# Antibody replacements against a bulb-type lectin domain

The antibody Fv considered here covers a patch of strands and loops on a bulb-type lectin domain-containing protein from Percomorphaceae. The patch mixes aromatic and aliphatic side chains with charged groups and exposed backbone.

Target sequence: MSKNSISTNQELRKGESLVSVNGNFKAILQEDGNFVVYKWSPIWATATNGKNPARLLLQSDSNLVLYTQDDKPVWSSGTAINADIRTMRLTLTNDGRLVVTRNGAQIWSS

Starting Fv: VH: EVQLVQSGAEVKKPGESLKISCKGSGYTFTDYLIGWVRQMPGKGLEWMGIIDLDGSATRYSPSFQGQVTISADKSITTAYLQWSSLKASDTAMYYCARTDWEHIDRFPYWGQGTLVTVSS VL: DIVMTQTPLSSPVTLGQPASISCRSSQSLLDKAGNQVLSWLQQRPGQPPRLLIYKASTRDSGVPDRFSGSGAGTDFTLKISRVEAEDVGVYYCMQTLELPLTFGGGTKVEIK

Co-folded model of the target and the binder:
């Protein structure tokens, strides 16, 4: 099922994706390990191809992190705070940006 | 082995409906996209549209928007191209082709083509 | 829409001699990942198109090394170093940078 967002403590695994509401953009955790936003061709990526991440996790500390199967981080949004936040959302917007919100306020974007 | 097998040639009259098929095998059908390409007799290639089989989202060339319907039946791994009312100008060869998002820069697999002839 | 212009329209070639086909796009085909998203297709008489080259210069699996692609930005070239009888057909460039996907008008390679 296609969705445009994930919330606190949800994750995307290899082959899983987000699709913008207007259907014009897709964000995919690829088999090569890169997390890529496409319009048709790539418009943004984590550039983690070859680093073998298994999952992209939106954490309750506000950080968005790519982990290997062994829980080694290979990329992050760099937005961790010392708090347990239950109101996080990662959204692929209709203009093709990934946006992390905390309590509805944007704290990071691609 | 990855294969795209298209339905057989069609001879139709203007105003008739038609649905042609492209059956994929040798791969996980829903991981891929199927595009449709028209080649009018003696002419070049024209992209008609594409379906992303993860969620059945479709995108059409502006020249074909509203003129054809692209769809799929995932249970039988088949994509479709459909006209509600054929015109003589729809006489052409129609190809399906497969790609995926990770390799969106190319279409390495093509069906054999379906010749559609529309004449009174 | 990205317009793709191929030259020549027809390329009669003596067997064993080189052929060169040009493709020009109306805008740069460089994507955000740094790839030139231009493909070359071969269509032999009576057959479906076949992928030869992708990302401007990478040969698809099973494509002979006499086929080579080059170019960047808006100008691209397909070369066949020594044309063989099996190379007769029409060659198309295709951009996959953005929708709608568009093709060049084709170049017919034939033996003279």
């Amino acid at each position: 099922m296609s969705k445009n967002s994930i919330s606190t403590n949800q994750e995307l695994r290899k082959g899983e994706s987000l699709v913008s509401v207007n259907g014009n953009f897709k964000a995919i955790l690829q088999e090569d390990g890169n997390f890529v936003v496409y319009k048709w061709s790539p418009i943004w990526a984590t550039a983690t191809n070859g680093k073998n991440p298994a999952r992209l996790l939106l954490q309750s500390d506000s950080n968005l992190v790519l982990y290997t199967q062994d829980d080694k981080p290979v990329w992050s949004s760099g937005t961790a705070i010392n708090a347990d936040i239950r109101t996080m959302r990662l959204t692929l917007t209709n203009d093709g940006r990934l946006v992390v919100t905390r309590n509805g306020a944007q704290i990071w974007s691609s | 082995e990855v294969q795209l097998v298209q339905s057989g040639a069609e001879v139709k009259k203007p105003g008739e409906s038609l649905k042609i098929s492209c059956k994929g095998s040798g791969y996980t059908f829903t991981d891929y996209l199927i595009g449709w390409v028209r080649q009018m007799p003696g002419k070049g290639l024209e992209w008609m549209g594409i379906i992303d089989l993860d969620g059945s989202a479709t995108r059409y060339s502006p020249s074909f928007q509203g003129q054809v319907t692209i769809s799929a039946d995932k249970s039988i791994t088949t994509a479709y191209l459909q006209w509600s009312s054929l015109k003589a100008s729809d006489t052409a060869m129609y190809y399906c082709a497969r790609t995926d998002w990770e390799h969106i820069d190319r279409f390495p697999y093509w069906g054999q083509g379906t010749l559609v002839t529309v004449s009174s | 829409d990205i317009v793709m212009t191929q030259t020549p329209l027809s390329s009669p070639v003596t067997l064993g001699q080189p052929a060169s086909i040009s493709c020009r796009s109306s805008q740069s085909l460089l994507d955000k990942a740094g790839n030139q998203v231009l493909s070359w297709l071969q269509q032999r008489p009576g057959q479906p198109p076949r992928l030869l080259i992708y990302k401007a210069s990478t040969r698809d699996s099973g494509v002979p090394d006499r086929f080579s692609g080059s170019g960047a930005g808006t100008d691209f070239t397909l070369k066949i170093s020594r044309v063989e009888a099996e190379d007769v057909g029409v060659y198309y460039c295709m951009q996959t940078l953005e929708l709608p996907l568009t093709f060049g008008g084709g170049t017919k390679v034939e033996i003279k």

All structures and binding effects described here are inferred by computation, not observed. The prefixes H: and L: mark the binder's heavy and light chains, and target residues have no prefix. Numbering runs sequentially along each chain. Each candidate is made from, and compared with, the working design, meaning the best so far.

## H:Phe107 to Tyr and L:Leu97 to Phe

Q: H:Phe107 in CDR-H3 grazes Trp40, and L:Leu97 in CDR-L3 makes a backbone hydrogen bond to Ser41. With Tyr and Phe there, respectively, predicted binding stays about equal. True or false?

A: False; the candidate is predicted to bind worse. No reliable pose emerges to show which replacement is responsible, and neither is kept.

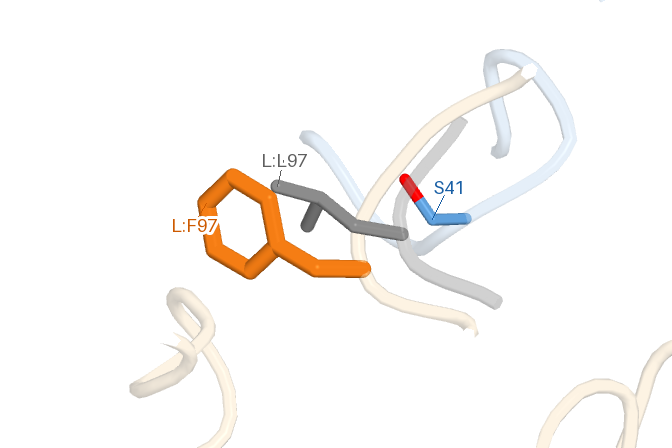
L:Leu97 to Phe beside Ser41, with the old side chain gray, the new one orange and the target blue. Dashes in these pictures mark polar contacts in a single prediction; the discussion ignores those that don't recur across predictions.

## H:Ile104 to Val

Q: H:Ile104 in CDR-H3 rests against Tyr38 and Trp40. Does Val give better affinity?

A: No, predicted affinity is poorer, so Ile stays. The new pose is uncertain, but Val is one carbon smaller and may cover the two rings less fully.

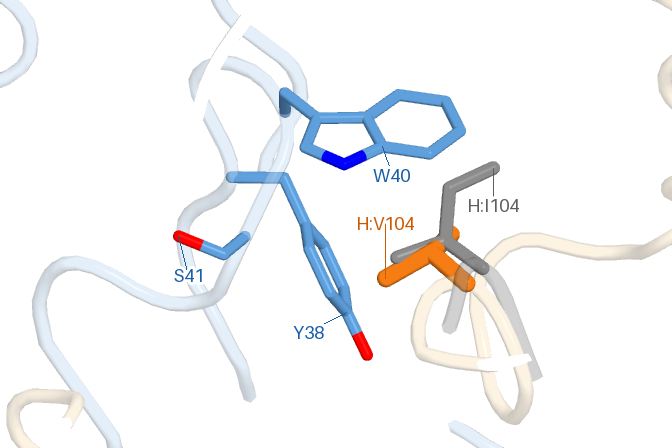
H:Ile104 to Val, with Tyr38, Trp40 and Ser41.

## H:Asp54 to Val

Q: H:Asp54 in CDR-H2 forms a hydrogen bond with Ser17 and a salt bridge with Lys26. Is the Val candidate better, worse or tied?

A: Worse in predicted binding, so Asp stays. Its contacts cannot be assigned with confidence, but Val's hydrocarbon side chain can make neither polar interaction, which plausibly explains the loss.

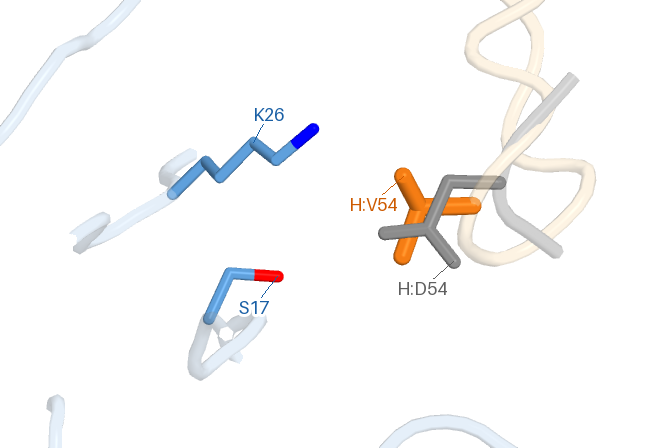
H:Asp54 to Val, with Ser17 and Lys26.

## H:Ile104 to Pro

Q: Pro replaces H:Ile104, the CDR-H3 neighbor of Tyr38 and Trp40. What is the predicted effect on binding?

A: Negative, and Ile is retained. There is no dependable pose to inspect. Pro restricts the backbone and, like Val, may lack the reach to fit against both rings.

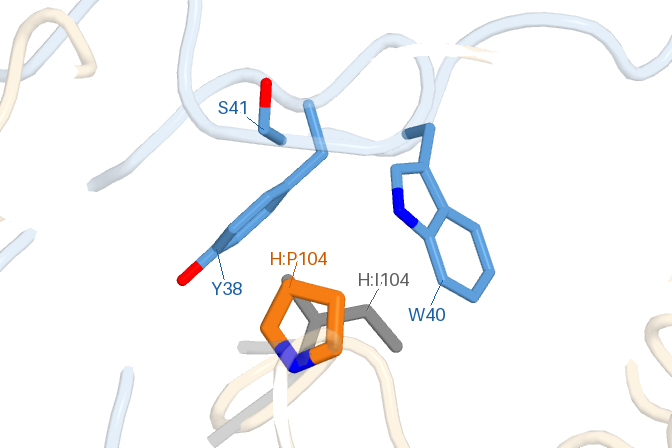
H:Ile104 to Pro, with Tyr38, Trp40 and Ser41.

## H:Trp101 to Val and H:Ile104 to Met

Q: H:Trp101 in CDR-H3 contacts Lys26, Ile28, Tyr38 and Trp40, and its backbone hydrogen-bonds to Tyr38. H:Ile104 shares the two aromatic partners. Are Val and Met, respectively, tolerated without loss of affinity?

A: No, predicted affinity falls, and both are dropped. The binding geometry is unresolved. Val probably cannot replace the broad surface of Trp, although the flexible Met may also contribute.

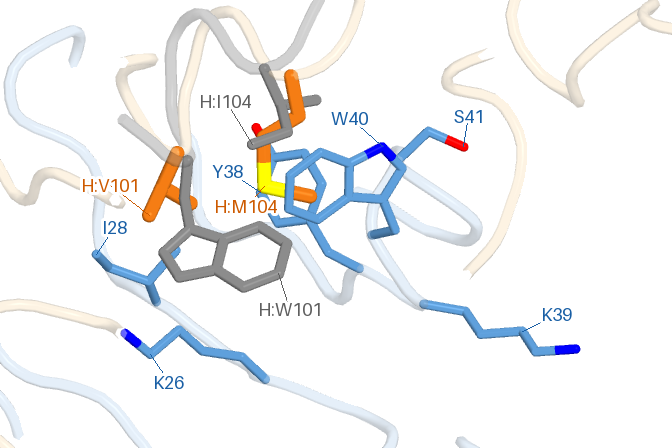
H:Trp101 to Val and H:Ile104 to Met, with target residues including Lys26, Ile28, Tyr38 and Trp40.

## H:Ala57 to Ile and L:Lys32 to Ile

Q: H:Ala57 in CDR-H2 has no consistent target contact, while L:Lys32 in CDR-L1 lies against Ile43. Does replacing both with Ile count as a gain of binding?

A: Yes, it gains predicted binding and becomes the working design. H:Ile57 meets Val19 and Lys26, and L:Ile32 covers Pro42 as well as Ile43. Elsewhere, H:Ser56 gains a hydrogen bond to Lys26, while H:Glu102 loses one to the Glu31 backbone. Added nonpolar contact is the likely benefit, but neither replacement can be credited alone.

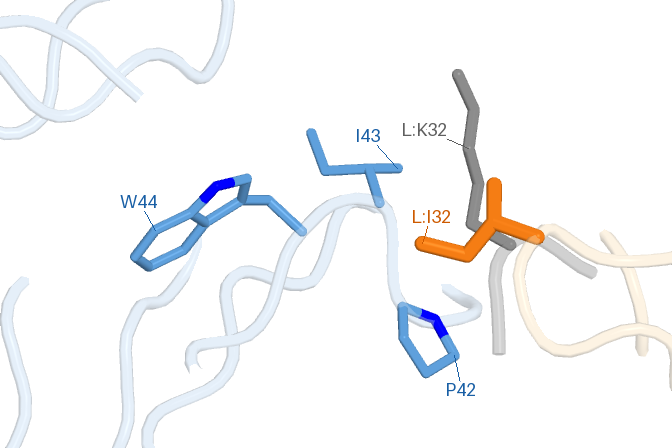
L:Lys32 to Ile, with Pro42, Ile43 and Trp44.

## L:Leu99 to Asn

Q: L:Leu99 in CDR-L3 sits against Trp40. The Asn candidate and the working design are predicted to bind about equally. True or false?

A: False; modelled binding is worse, so Leu stays. No trustworthy pose is available, but a polar amide of similar size is probably a poorer partner for the Trp40 ring.

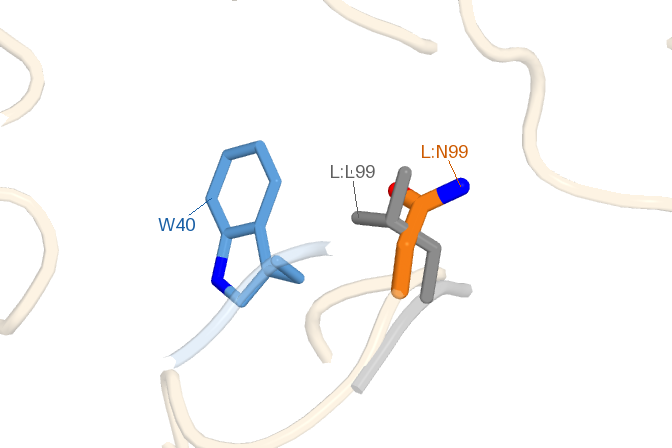
L:Leu99 to Asn, with Trp40.

## H:Glu102 to Ser and L:Glu98 to Ile

Q: H:Glu102 in CDR-H3 contacts Gln30 and the likewise negative Asp32. L:Glu98 in CDR-L3 only brushes Trp40. Do Ser and Ile, respectively, give better affinity?

A: No, predicted affinity is far poorer, and both glutamates stay. Any relief of charge repulsion is apparently outweighed, but with two replacements and an uncertain pose, the cause remains open.

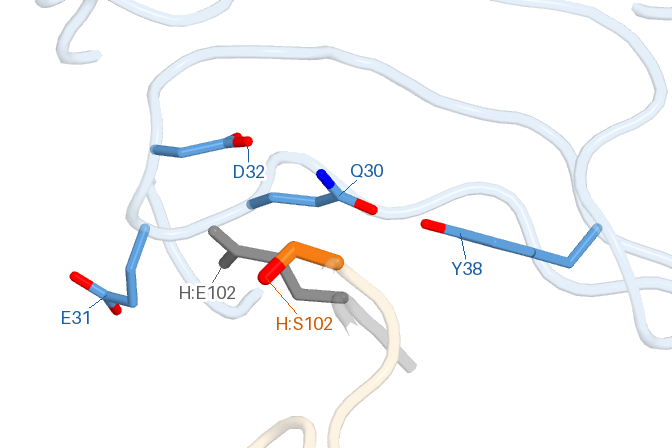
H:Glu102 to Ser, with Gln30, Glu31, Asp32 and Tyr38.

## H:Ile57 to Val

Q: H:Ile57 in CDR-H2 touches Val19 and Lys26. Which label fits the Val candidate: better, worse or tie?

A: A predicted tie, so the working design keeps Ile. Val only skims Gly23, and the hydrogen bond from H:Ser56 to Lys26 disappears. This suggests that the lost contacts contribute little.

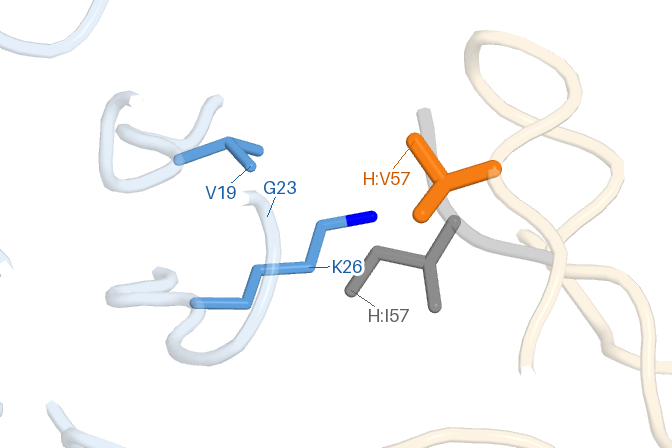
H:Ile57 to Val, with Val19, Gly23 and Lys26.

## L:Ala33 to Leu

Q: L:Ala33 in CDR-L1 makes no lasting contact with the target. What is the predicted effect of Leu on binding?

A: Positive, by a wide margin, and this becomes the working design. L:Leu33 reaches Pro42, whose nonpolar ring likely suits the longer side chain.

The heavy chain's contacts also shift. H:Asp54 gains a hydrogen bond to Ser2, H:Glu102 regains its bond to the Glu31 backbone, H:Ile57 trades Lys26 for Gly23, and H:Ser56 loses its bond to Lys26. Some of the benefit may therefore come from how the whole Fv sits.

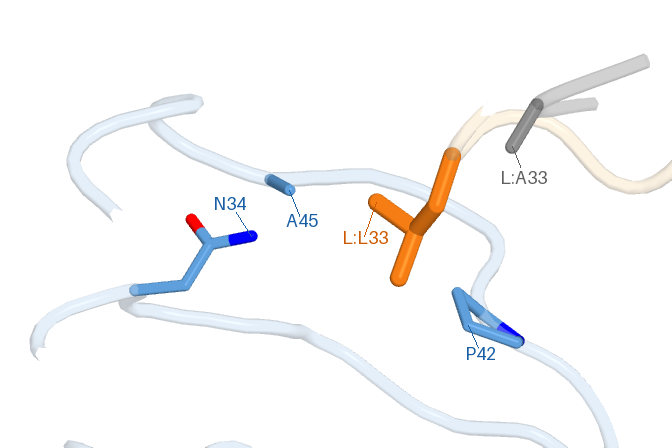
L:Ala33 to Leu, with Asn34, Pro42 and Ala45.

## L:Leu33 to Gly and L:Leu101 to Val

Q: L:Leu33 covers Pro42, and L:Leu101 in CDR-L3 leans on Trp40. Are Gly and Val, respectively, tolerated without loss of affinity?

A: No, predicted affinity drops sharply, and both leucines stay. Gly loses steady contact, and Val scarcely reaches Trp40. H:Arg59 gains contact with Asn24, but the heavy chain's recent gains at Ser2, Gly23 and the Glu31 backbone vanish. Reduced nonpolar packing is the likely cause, though each replacement's share is unknown.

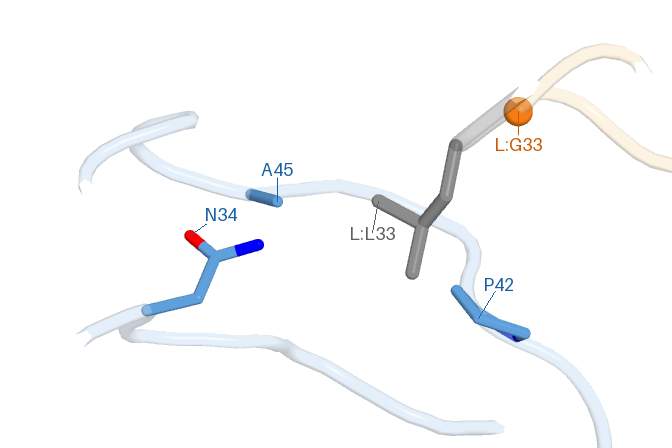
L:Leu33 to Gly, with Asn34, Pro42 and Ala45.

## L:Leu101 to Phe

Q: Phe replaces L:Leu101, which lies against Trp40. Should this be considered a gain-of-binding candidate?

A: No, it is predicted to bind far worse, so Leu stays. Phe still meets Trp40, so the contacts alone do not explain the loss. Its larger, rigid ring may fit the space poorly.

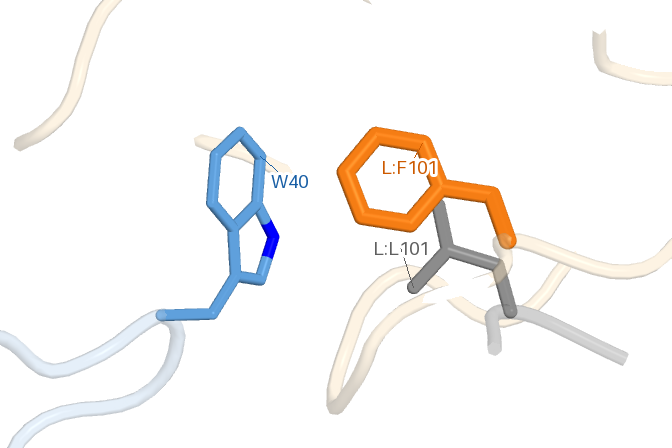
L:Leu101 to Phe, with Trp40.

## H:Gly55 to Asn

Q: H:Gly55 in CDR-H2 has no regular partner on the target. Replacing it with Asn leaves predicted binding about equal. True or false?

A: False; the candidate is predicted to bind better and becomes the working design. Asn only lightly touches Ser2, Val19 and Lys26. H:Ile104 picks up contact with Tyr38 again and the L:Thr96 backbone gains a hydrogen bond to Ser41, while H:Asp54 loses its bond to Ser2. The benefit may be indirect, through loop shape or seating.

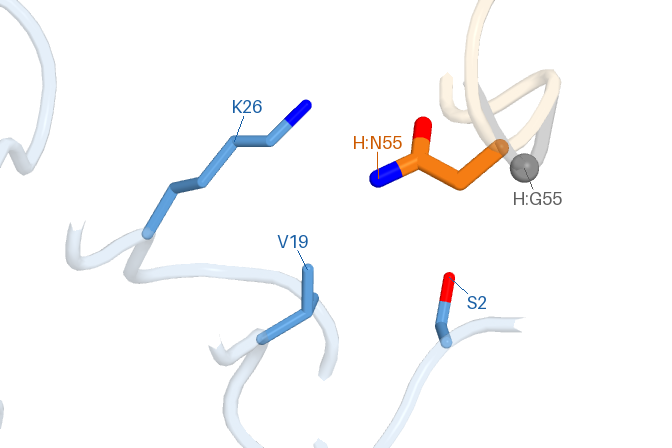
H:Gly55 to Asn, with Ser2, Val19 and Lys26.

## H:Arg59 to Tyr

Q: H:Arg59 in CDR-H2 hydrogen-bonds to the backbone of Asn24 and Lys39. Does Tyr give better affinity than the working design has?

A: No, computed affinity is far poorer, and Arg stays. Tyr settles against Trp40 instead, and the bond from L:Thr96 to Ser41 is lost. The aromatic contact apparently cannot make up for arginine's ability to bridge two target loops.

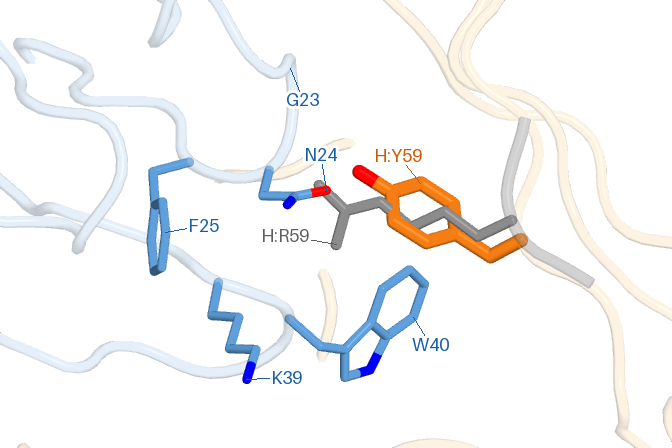
H:Arg59 to Tyr, with Gly23, Asn24, Phe25, Lys39 and Trp40.

## The resulting design

The best design overall carries H:Gly55 to Asn, H:Ala57 to Ile, L:Lys32 to Ile and L:Ala33 to Leu. It is predicted to bind far better than the starting Fv, with a confidently modelled interface.

Final Fv: VH: EVQLVQSGAEVKKPGESLKISCKGSGYTFTDYLIGWVRQMPGKGLEWMGIIDLDNSITRYSPSFQGQVTISADKSITTAYLQWSSLKASDTAMYYCARTDWEHIDRFPYWGQGTLVTVSS VL: DIVMTQTPLSSPVTLGQPASISCRSSQSLLDILGNQVLSWLQQRPGQPPRLLIYKASTRDSGVPDRFSGSGAGTDFTLKISRVEAEDVGVYYCMQTLELPLTFGGGTKVEIK

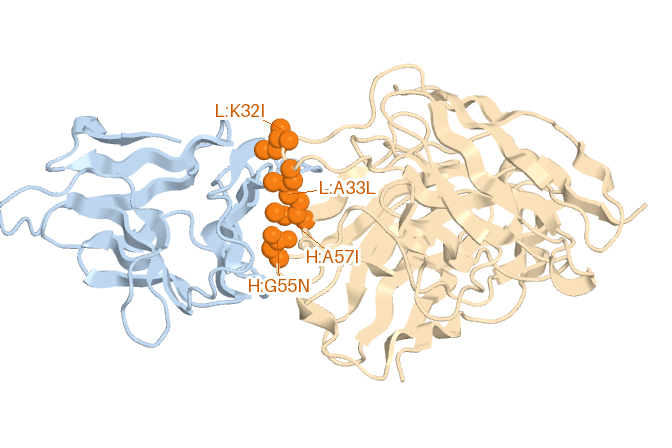
The whole final complex, with the target pale blue, the binder pale orange and the replaced side chains as orange spheres.

## What this target wants

The predictions favor a closely fitted nonpolar surround for Trp40, supplied by H:Ile50, H:Trp101, H:Ile104, L:Leu99 and L:Leu101, with H:Trp101 and H:Ile104 also covering Tyr38. Beside it, they favor sizeable aliphatic side chains: L:Leu33 on Pro42 and, less certainly, L:Ile32 along Pro42 to Trp44.

Polar interactions border this core. H:Asp52 and H:Asp54 pair with Lys26, H:Arg59 and H:Glu102 hydrogen-bond to target backbone, and the backbones of L:Thr96 and L:Leu97 bond to Ser41. Asn is favored over Gly at H:55, while Ile and Val serve about equally at H:57.

The predictions argue against Val or Pro at H:104, polar Asn at L:99, bulky Phe at L:101, and trading the polar bonds of H:Asp54 or H:Arg59 for hydrophobic surface. Shrinking H:Trp101 or H:Glu102 also looks risky, although that evidence comes only from paired replacements.